# Fitting a minibinder to the strand edges of a PhoD-like phosphatase domain

Two exposed β-strand edges and a neighboring helix formed the surface covered by this 63-residue minibinder. They belonged to a PhoD-like phosphatase metallophosphatase domain-containing protein from Hydrogenobacter sp. T-8. Every complex here was modeled, and every outcome was predicted rather than measured.

Target sequence: MLGADPKRWFFSKLREGNYRWKVWASSVQFSRSQTDGKFGSLDAWDGYAGERSQILNFLKERGMNNLIAITGDRHASLVTEIPESYERPERLLGAEFMTPAVSSINAKEGGWWRRNWSYASLEEFQQAEMKQNPWIRHINSIDCWGYSVLRLAKDSAVCTIYSVDKYRKDSEKKIDAQFTYANGRLERA

Starting binder: GDPVYDVTIAGKRPFVIDVSEDGRKLTVSQQNPDDEDDPDSADLLIDIDLAAGAHSEVTVKDN

Here is the predicted structure of the unmutated complex.
Amino acid sequence: MLGADPKRWFFSKLREGNYRWKVWASSVQFSRSQTDGKFGSLDAWDGYAGERSQILNFLKERGMNNLIAITGDRHASLVTEIPESYERPERLLGAEFMTPAVSSINAKEGGWWRRNWSYASLEEFQQAEMKQNPWIRHINSIDCWGYSVLRLAKDSAVCTIYSVDKYRKDSEKKIDAQFTYANGRLERA
Amino acid sequence: GDPVYDVTIAGKRPFVIDVSEDGRKLTVSQQNPDDEDDPDSADLLIDIDLAAGAHSEVTVKDN
């Protein structure tokens, strides 16, 4: 079933021509996250690092810097750069925006991250994660509904990550994060 | 002026959104979720064409 593989499917779409913006919505994180030598999920692209490198090299070779990834599967919002190389991450090919998801397991109560790391709190783990993965620009661990609105204009992509408090029946959406990707740079708005 | 798209993204299914070079066309391509393992499934396509200077709101959800 090689043709149904989402990673191969995405790569085929990436090769289809020239676009002002290429937005890729995926269920798993694309960008690298390695803390104390360990990866958060090998079901995501950290388990397919060779394939990720092929994609980054393709974008680099074509001079493309217009990739926007919209991802999920983590009980957090996350905003991260997509560098051309994680060994020399100064030049960006795009940005990734992870929408928070609701689940039956509360992330702050020590679920997934305590299986691999011994930090005293989720907040301390996340601080270590951001320090060790400098392309990560924002992490907010929340257990809420989320969605993203992406404003695509000629020279900029602005992503607003919204959350809705699941404990209030009449709650308004709240901005969790807002970032602008333009001119090969990712900046908080 | 150039077209602007506000795209609401709520789903996690694999899909791609392409904005054409001139900005006038937005295409959403979804991998066909055909039951199980048919590698020959055609992509599902949605095209939205805009006049110059128009603004569009687009919502993309899981299939």

At the start, the binder's second strand paired with the target edge running from R20 to A25, and its first strand with the edge from S148 to L152. Its third and fourth strands reached the target helix around W9. Each variant was made from the best design so far and compared with it, and replacements were carried forward only when they ranked higher.

## The paired strands and nearby loops

The first variant, P14S, changed a proline in the binder's second strand that grazed target P6, W9 and A25. It scored about level with the starting design. Serine made similarly faint contact with target P6, A25 and S26, suggesting that the proline ring contributed little in this pose.

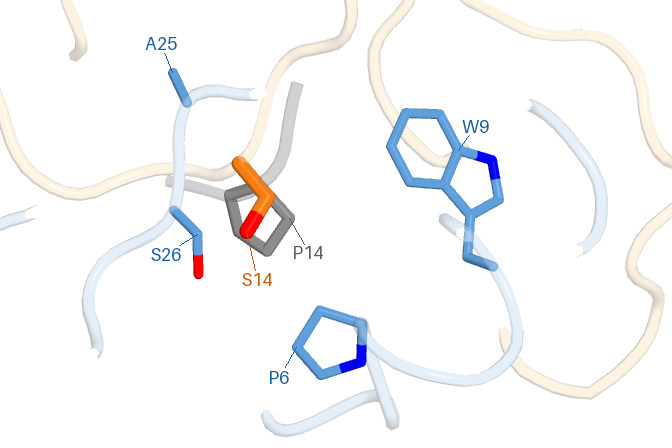
P14S, with the old side chain in gray, the new one in orange and target P6, W9, A25 and S26 in blue. The close-ups each come from a single predicted structure, whose polar contacts are dashed; the discussion ignores those that don't recur across predictions.

S20Y/E21Q altered the loop after that strand. Binder S20 brushed target Y19 and R20, while E21 lay against target N18 and Y19 and hydrogen-bonded through its backbone to R20. The variant ranked far lower, and the binder could not be placed with confidence. Tyrosine's bulk or the lost negative charge may have been responsible.

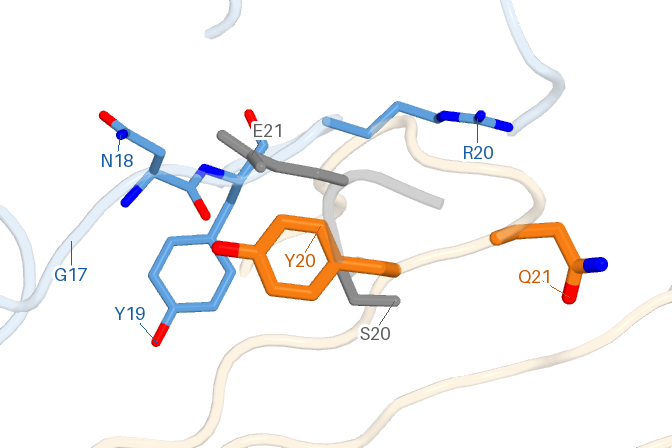
S20Y/E21Q laid onto the earlier pose, beside target G17, N18, Y19 and R20.

F15E/E21N changed the same glutamate along with binder F15, a second-strand residue that rested on target A25 and shared a backbone hydrogen bond with it. This pair scored far below the starting design, and no reliable pose emerged. A charge in place of the aromatic ring could have destabilized the strand, although both double replacements also removed E21.

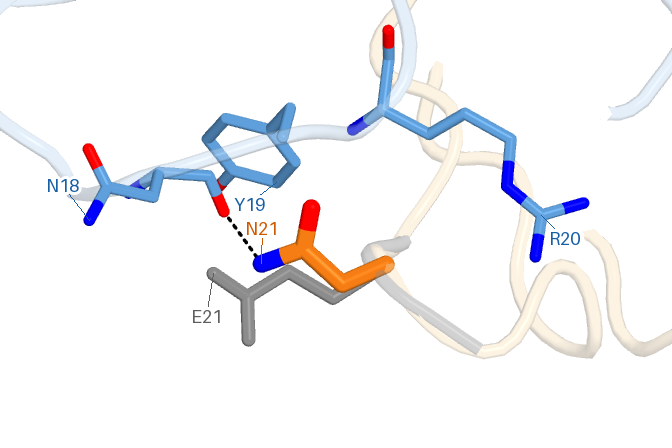
E21N near target N18, Y19 and R20.

In the binder's first strand, Y5H replaced a tyrosine whose backbone paired with target L152. It ranked far lower. The binder shifted, histidine found no lasting contact, and binder D2 and V4 lost their contacts with target K154 and R151, respectively. Histidine can make the same backbone bond, so tyrosine probably helped indirectly, by holding the strand in position.

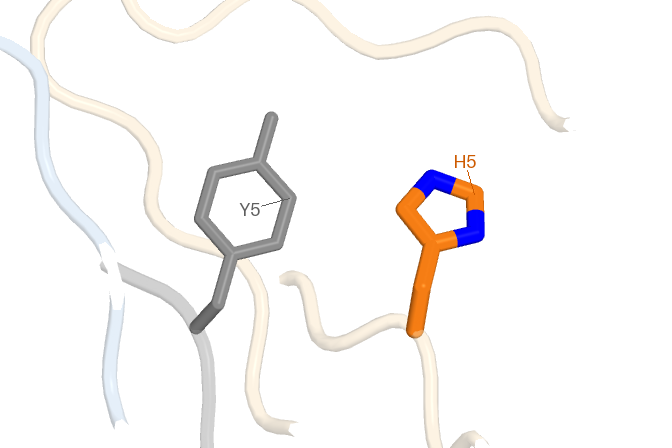
Y5H, with the old binder laid onto the new pose and no target residue close enough to draw.

G23P/D38S involved two binder loops, where G23 skimmed target R20 and D38 had no consistent partner on the target. The variant scored far below the starting design and had no dependable pose. Proline permits far fewer backbone shapes than glycine and may have distorted the turn, but a role for D38S could not be excluded.

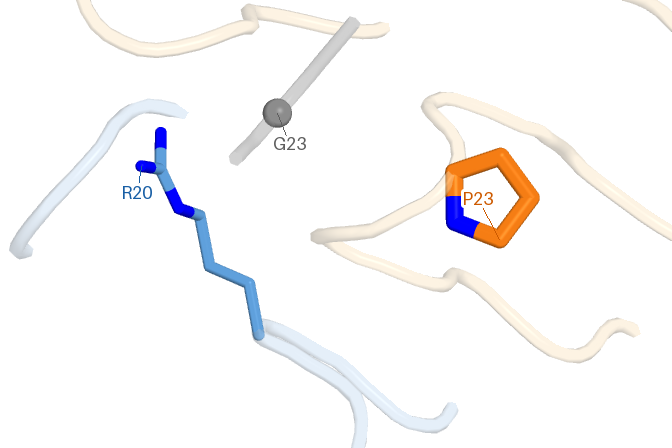
G23P laid onto the earlier pose, next to target R20.

## The fifth strand, the helix face and the loop at target R20

S56V replaced a serine in the binder's fifth strand that made no sustained contact with the target. It ranked far higher and became the best design so far. The pose shifted, with V56 lying against target L152 and taking over the backbone pairing from binder Y5. The fifth strand now ran along this edge, while binder D40 gained a salt bridge to target R8 on the helix. Valine is hydrophobic and branched close to the backbone, which favors β-structure and plausibly made the fifth strand a better partner.

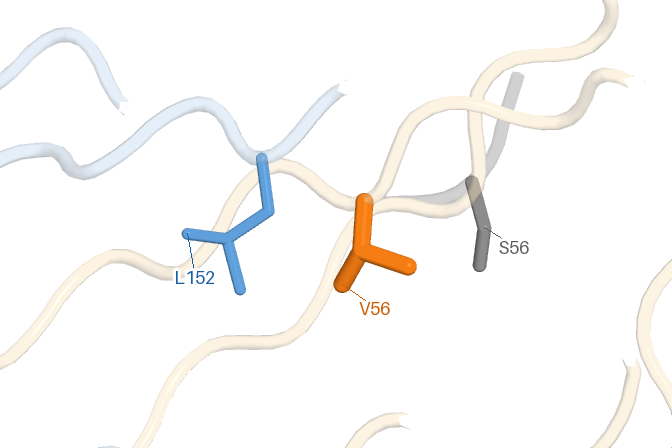
S56V beside target L152, with the old binder laid onto the new pose.

With V56 in place, S20R/E57V changed binder S20, still lightly touching target Y19 and R20, and binder E57, which lay on target V149 and formed a salt bridge with R151. The variant scored far below the best design so far, and its pose was uncertain. Valine could not keep the salt bridge, and the new arginine may have been repelled by target R20. Either could explain the drop.

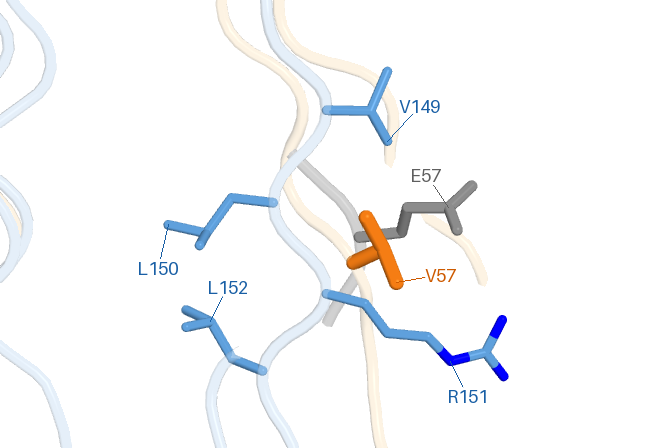
E57V laid onto the earlier pose, with target V149, L150, R151 and L152.

In the binder's third strand, S29L enlarged a serine that only just reached target W9. It ranked far lower. Leucine made only glancing contact with target W9 and K13, and the binder moved back toward its original arrangement: Y5 paired with target L152 again, and D40 lost its salt bridge. Leucine's forked shape may have fitted poorly against the helix in the newer pose.

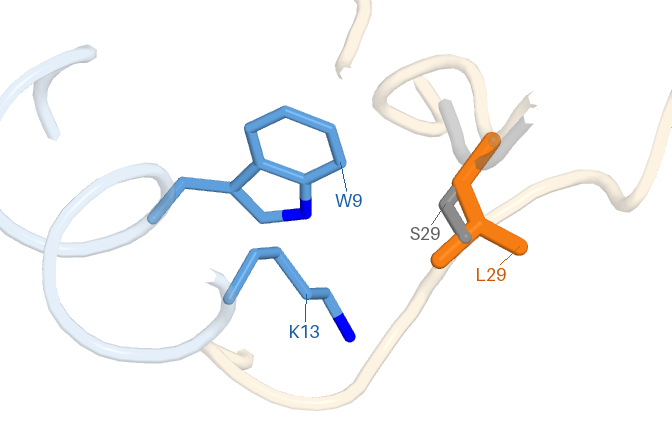
S29L facing target W9 and K13.

H55E replaced a fifth-strand histidine that hydrogen-bonded to target R151 and leaned on A153. The ranking hardly moved. Glutamate formed a salt bridge with R151 and kept the A153 contact, apparently trading one polar interaction for another of similar value.

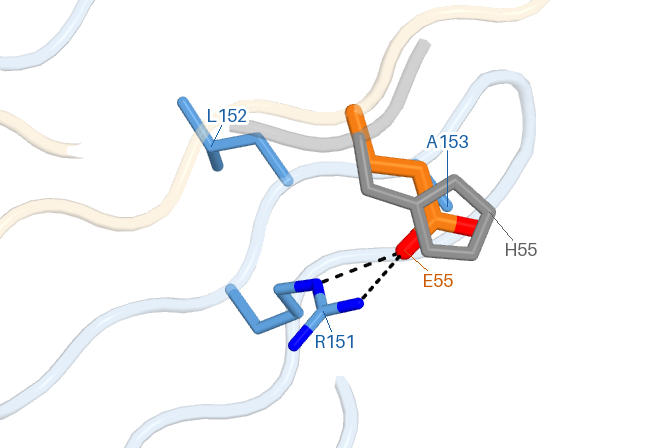
H55E alongside target R151, L152 and A153.

Binder Q31, in the third strand, touched target W9 and hydrogen-bonded to the backbone of target A4. The Q31M variant scored on a par with the best design so far. Methionine settled against target A4, P6 and W9, so broader nonpolar contact may have offset the lost hydrogen bond.

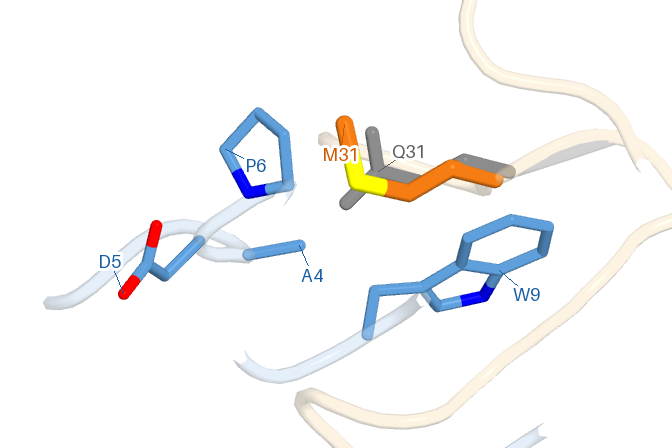
Q31M among target A4, D5, P6 and W9.

D22E added one carbon to a binder loop residue whose backbone hydrogen-bonded to target R20. It ranked far lower, with no trustworthy pose. The charge was unchanged, and the contacts alone did not explain the result. Aspartate often stabilizes turns by bonding to nearby backbone, a job the longer glutamate may have done poorly.

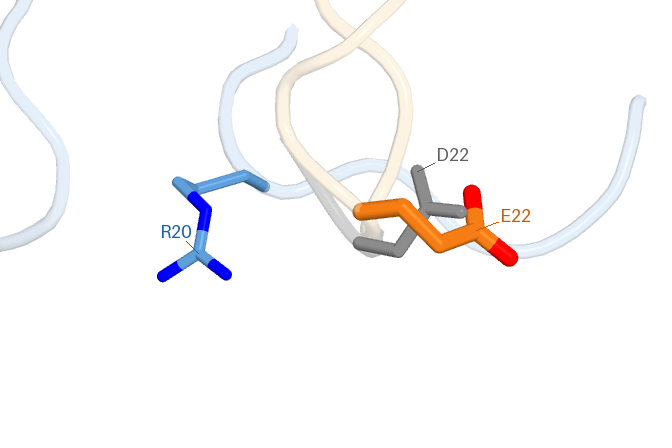
D22E next to target R20.

Farther along the fifth strand, V60H replaced a valine that sat against target I70 and paired with the backbone of S148. This variant scored far below the best design so far. Histidine held no steady contact, the pose shifted, and binder D40 lost its salt bridge to target R8. A larger, polar ring probably suited neither the hydrophobic I70 nor the strand pairing as well as valine did.

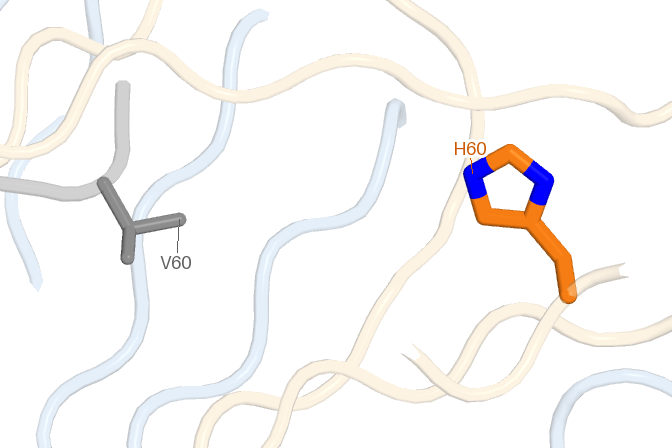
V60H, with the old binder overlaid on the new pose and no target residue within drawing distance.

S29Y/Q31H changed both third-strand positions: binder S29, which grazed target W9, and Q31, which touched W9 and bonded to the target's A4 backbone. It ranked higher, and both replacements joined V56 in the best design so far. Y29 lay against target W9 and K13, and H31 against D5, P6 and W9. Binder P14 and V16 also gained contact with target W24, though a few helix contacts were lost elsewhere.

Flat rings can cover a tryptophan, a proline or the hydrocarbon stem of a lysine, which might explain the contrast with leucine at position 29. Neither replacement was tested alone, so the credit belonged to the pair.

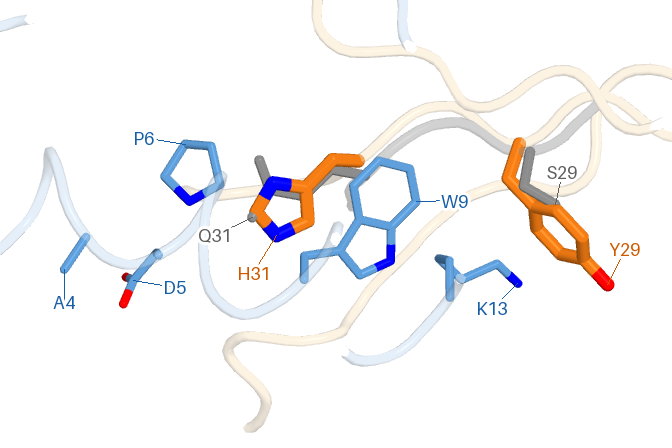
S29Y/Q31H with target A4, D5, P6, W9 and K13.

## Side chains along both strand edges

D18E lengthened a second-strand aspartate that touched target Y19 and K22 and formed a salt bridge with the lysine. It scored about the same as the best design so far. Glutamate kept all of these interactions, suggesting that this position, unlike binder position 22, had room for either acid.

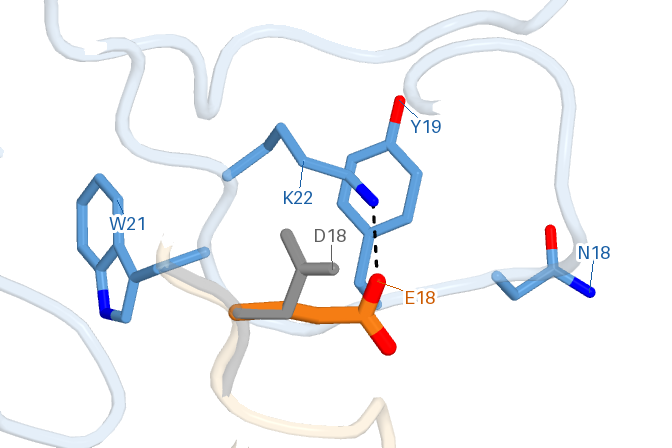
D18E near target N18, Y19, W21 and K22.

H55E then came up again, now alongside Y29 and H31, with binder H55 still bonded to target R151 and touching A153. The ranking was essentially unchanged. The salt bridge to R151 formed as before, perhaps adding little because charged groups give up favorable contact with water when they pair.

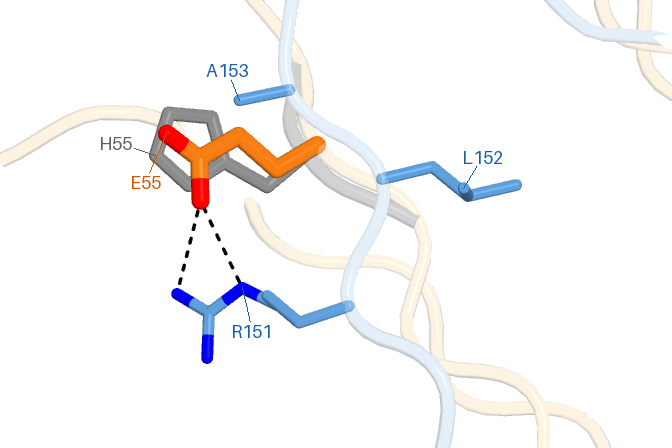
H55E in the later design, with target R151, L152 and A153.

F15Y added a hydroxyl to the binder phenylalanine that rested on target A25 and paired with its backbone. The variant scored level with the best design so far. Tyrosine preserved both interactions, so the shared ring and backbone seemed to matter more than the hydroxyl.

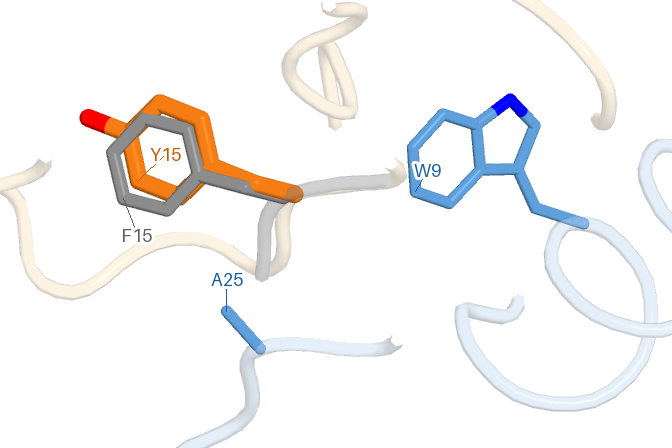
F15Y beside target W9 and A25.

P14A/P39E removed two binder prolines: P14, now nestled against target W9 and W24, and P39, in a loop touching target R8. It ranked far lower. In the shifted pose, alanine reached only W9, glutamate had no stable contact, and binder R13 lost its contact with target A25 and its hydrogen bond to S26. Lost packing or added flexibility at either site could have been the cause. The earlier tolerance of P14S did not settle the matter, since it came in a different pose.

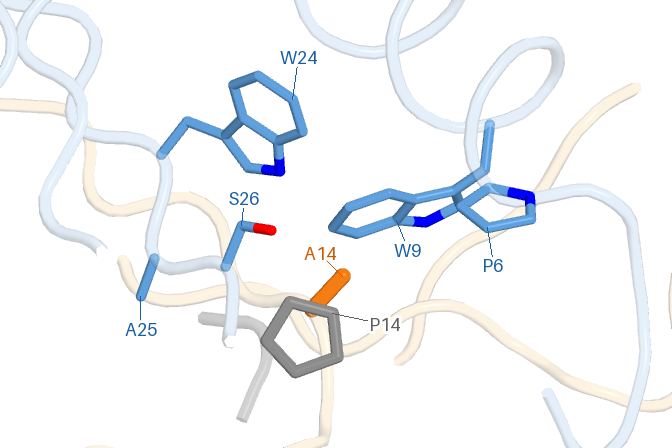
P14A with target P6, W9, W24, A25 and S26.

V58I enlarged a fifth-strand valine whose backbone paired with target L150. It ranked neither clearly higher nor lower. Isoleucine kept the pairing and added contact with L150. Both residues favor β-strands, which was probably the main requirement here.

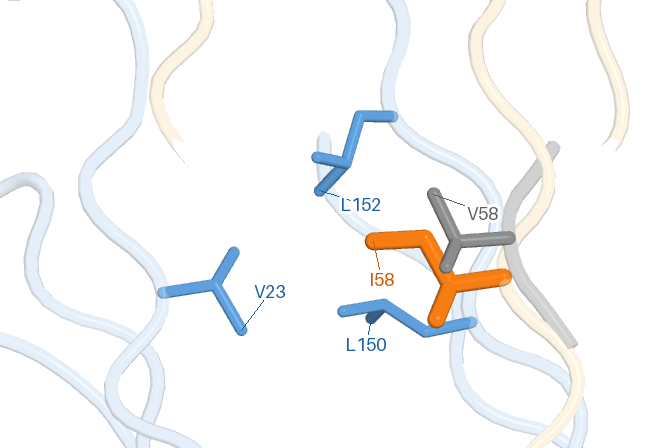
V58I near target V23, L150 and L152.

## The whole interface

The best design overall carried S29Y/Q31H/S56V. It scored far above the starting design, and its interface was predicted with confidence.

Final binder: GDPVYDVTIAGKRPFVIDVSEDGRKLTVYQHNPDDEDDPDSADLLIDIDLAAGAHVEVTVKDN

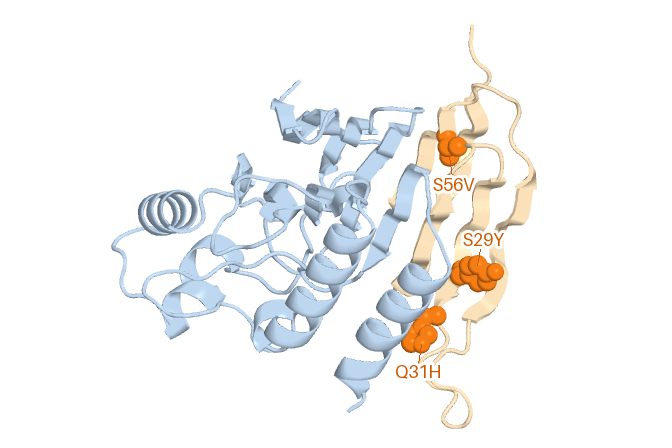
The final complex, with the target in pale blue, the binder in pale orange and the side chains changed by S29Y/Q31H/S56V as orange spheres.

The predictions favored a binder that paired with both target edges and covered the helix. Along the target's R20 to A25 edge, binder F15, I17 and V19 supplied backbone hydrogen bonds and hydrophobic contact. Position 15 accepted phenylalanine or tyrosine, and position 18 either acid opposite target K22.

Along the target's S148 to L152 edge, the predictions favored branched, hydrophobic strand formers at binder positions 56, 58 and 60, with V60 against target I70. Binder E57 and either histidine or glutamate at 55 gave target R151 polar partners. At the helix, the preferred combination was binder Y29 and H31 around target W9, with D40 meeting target R8.

The changes to avoid, by these predictions, were leucine at binder position 29, histidine at 60, glutamate at 22 and, in the starting pose, histidine at 5. The paired loss of P14 and P39 was also disfavored. Every variant that altered the binder loop from S20 to G23 ranked far lower, and although most carried a second replacement, the predictions favored leaving that turn as it was.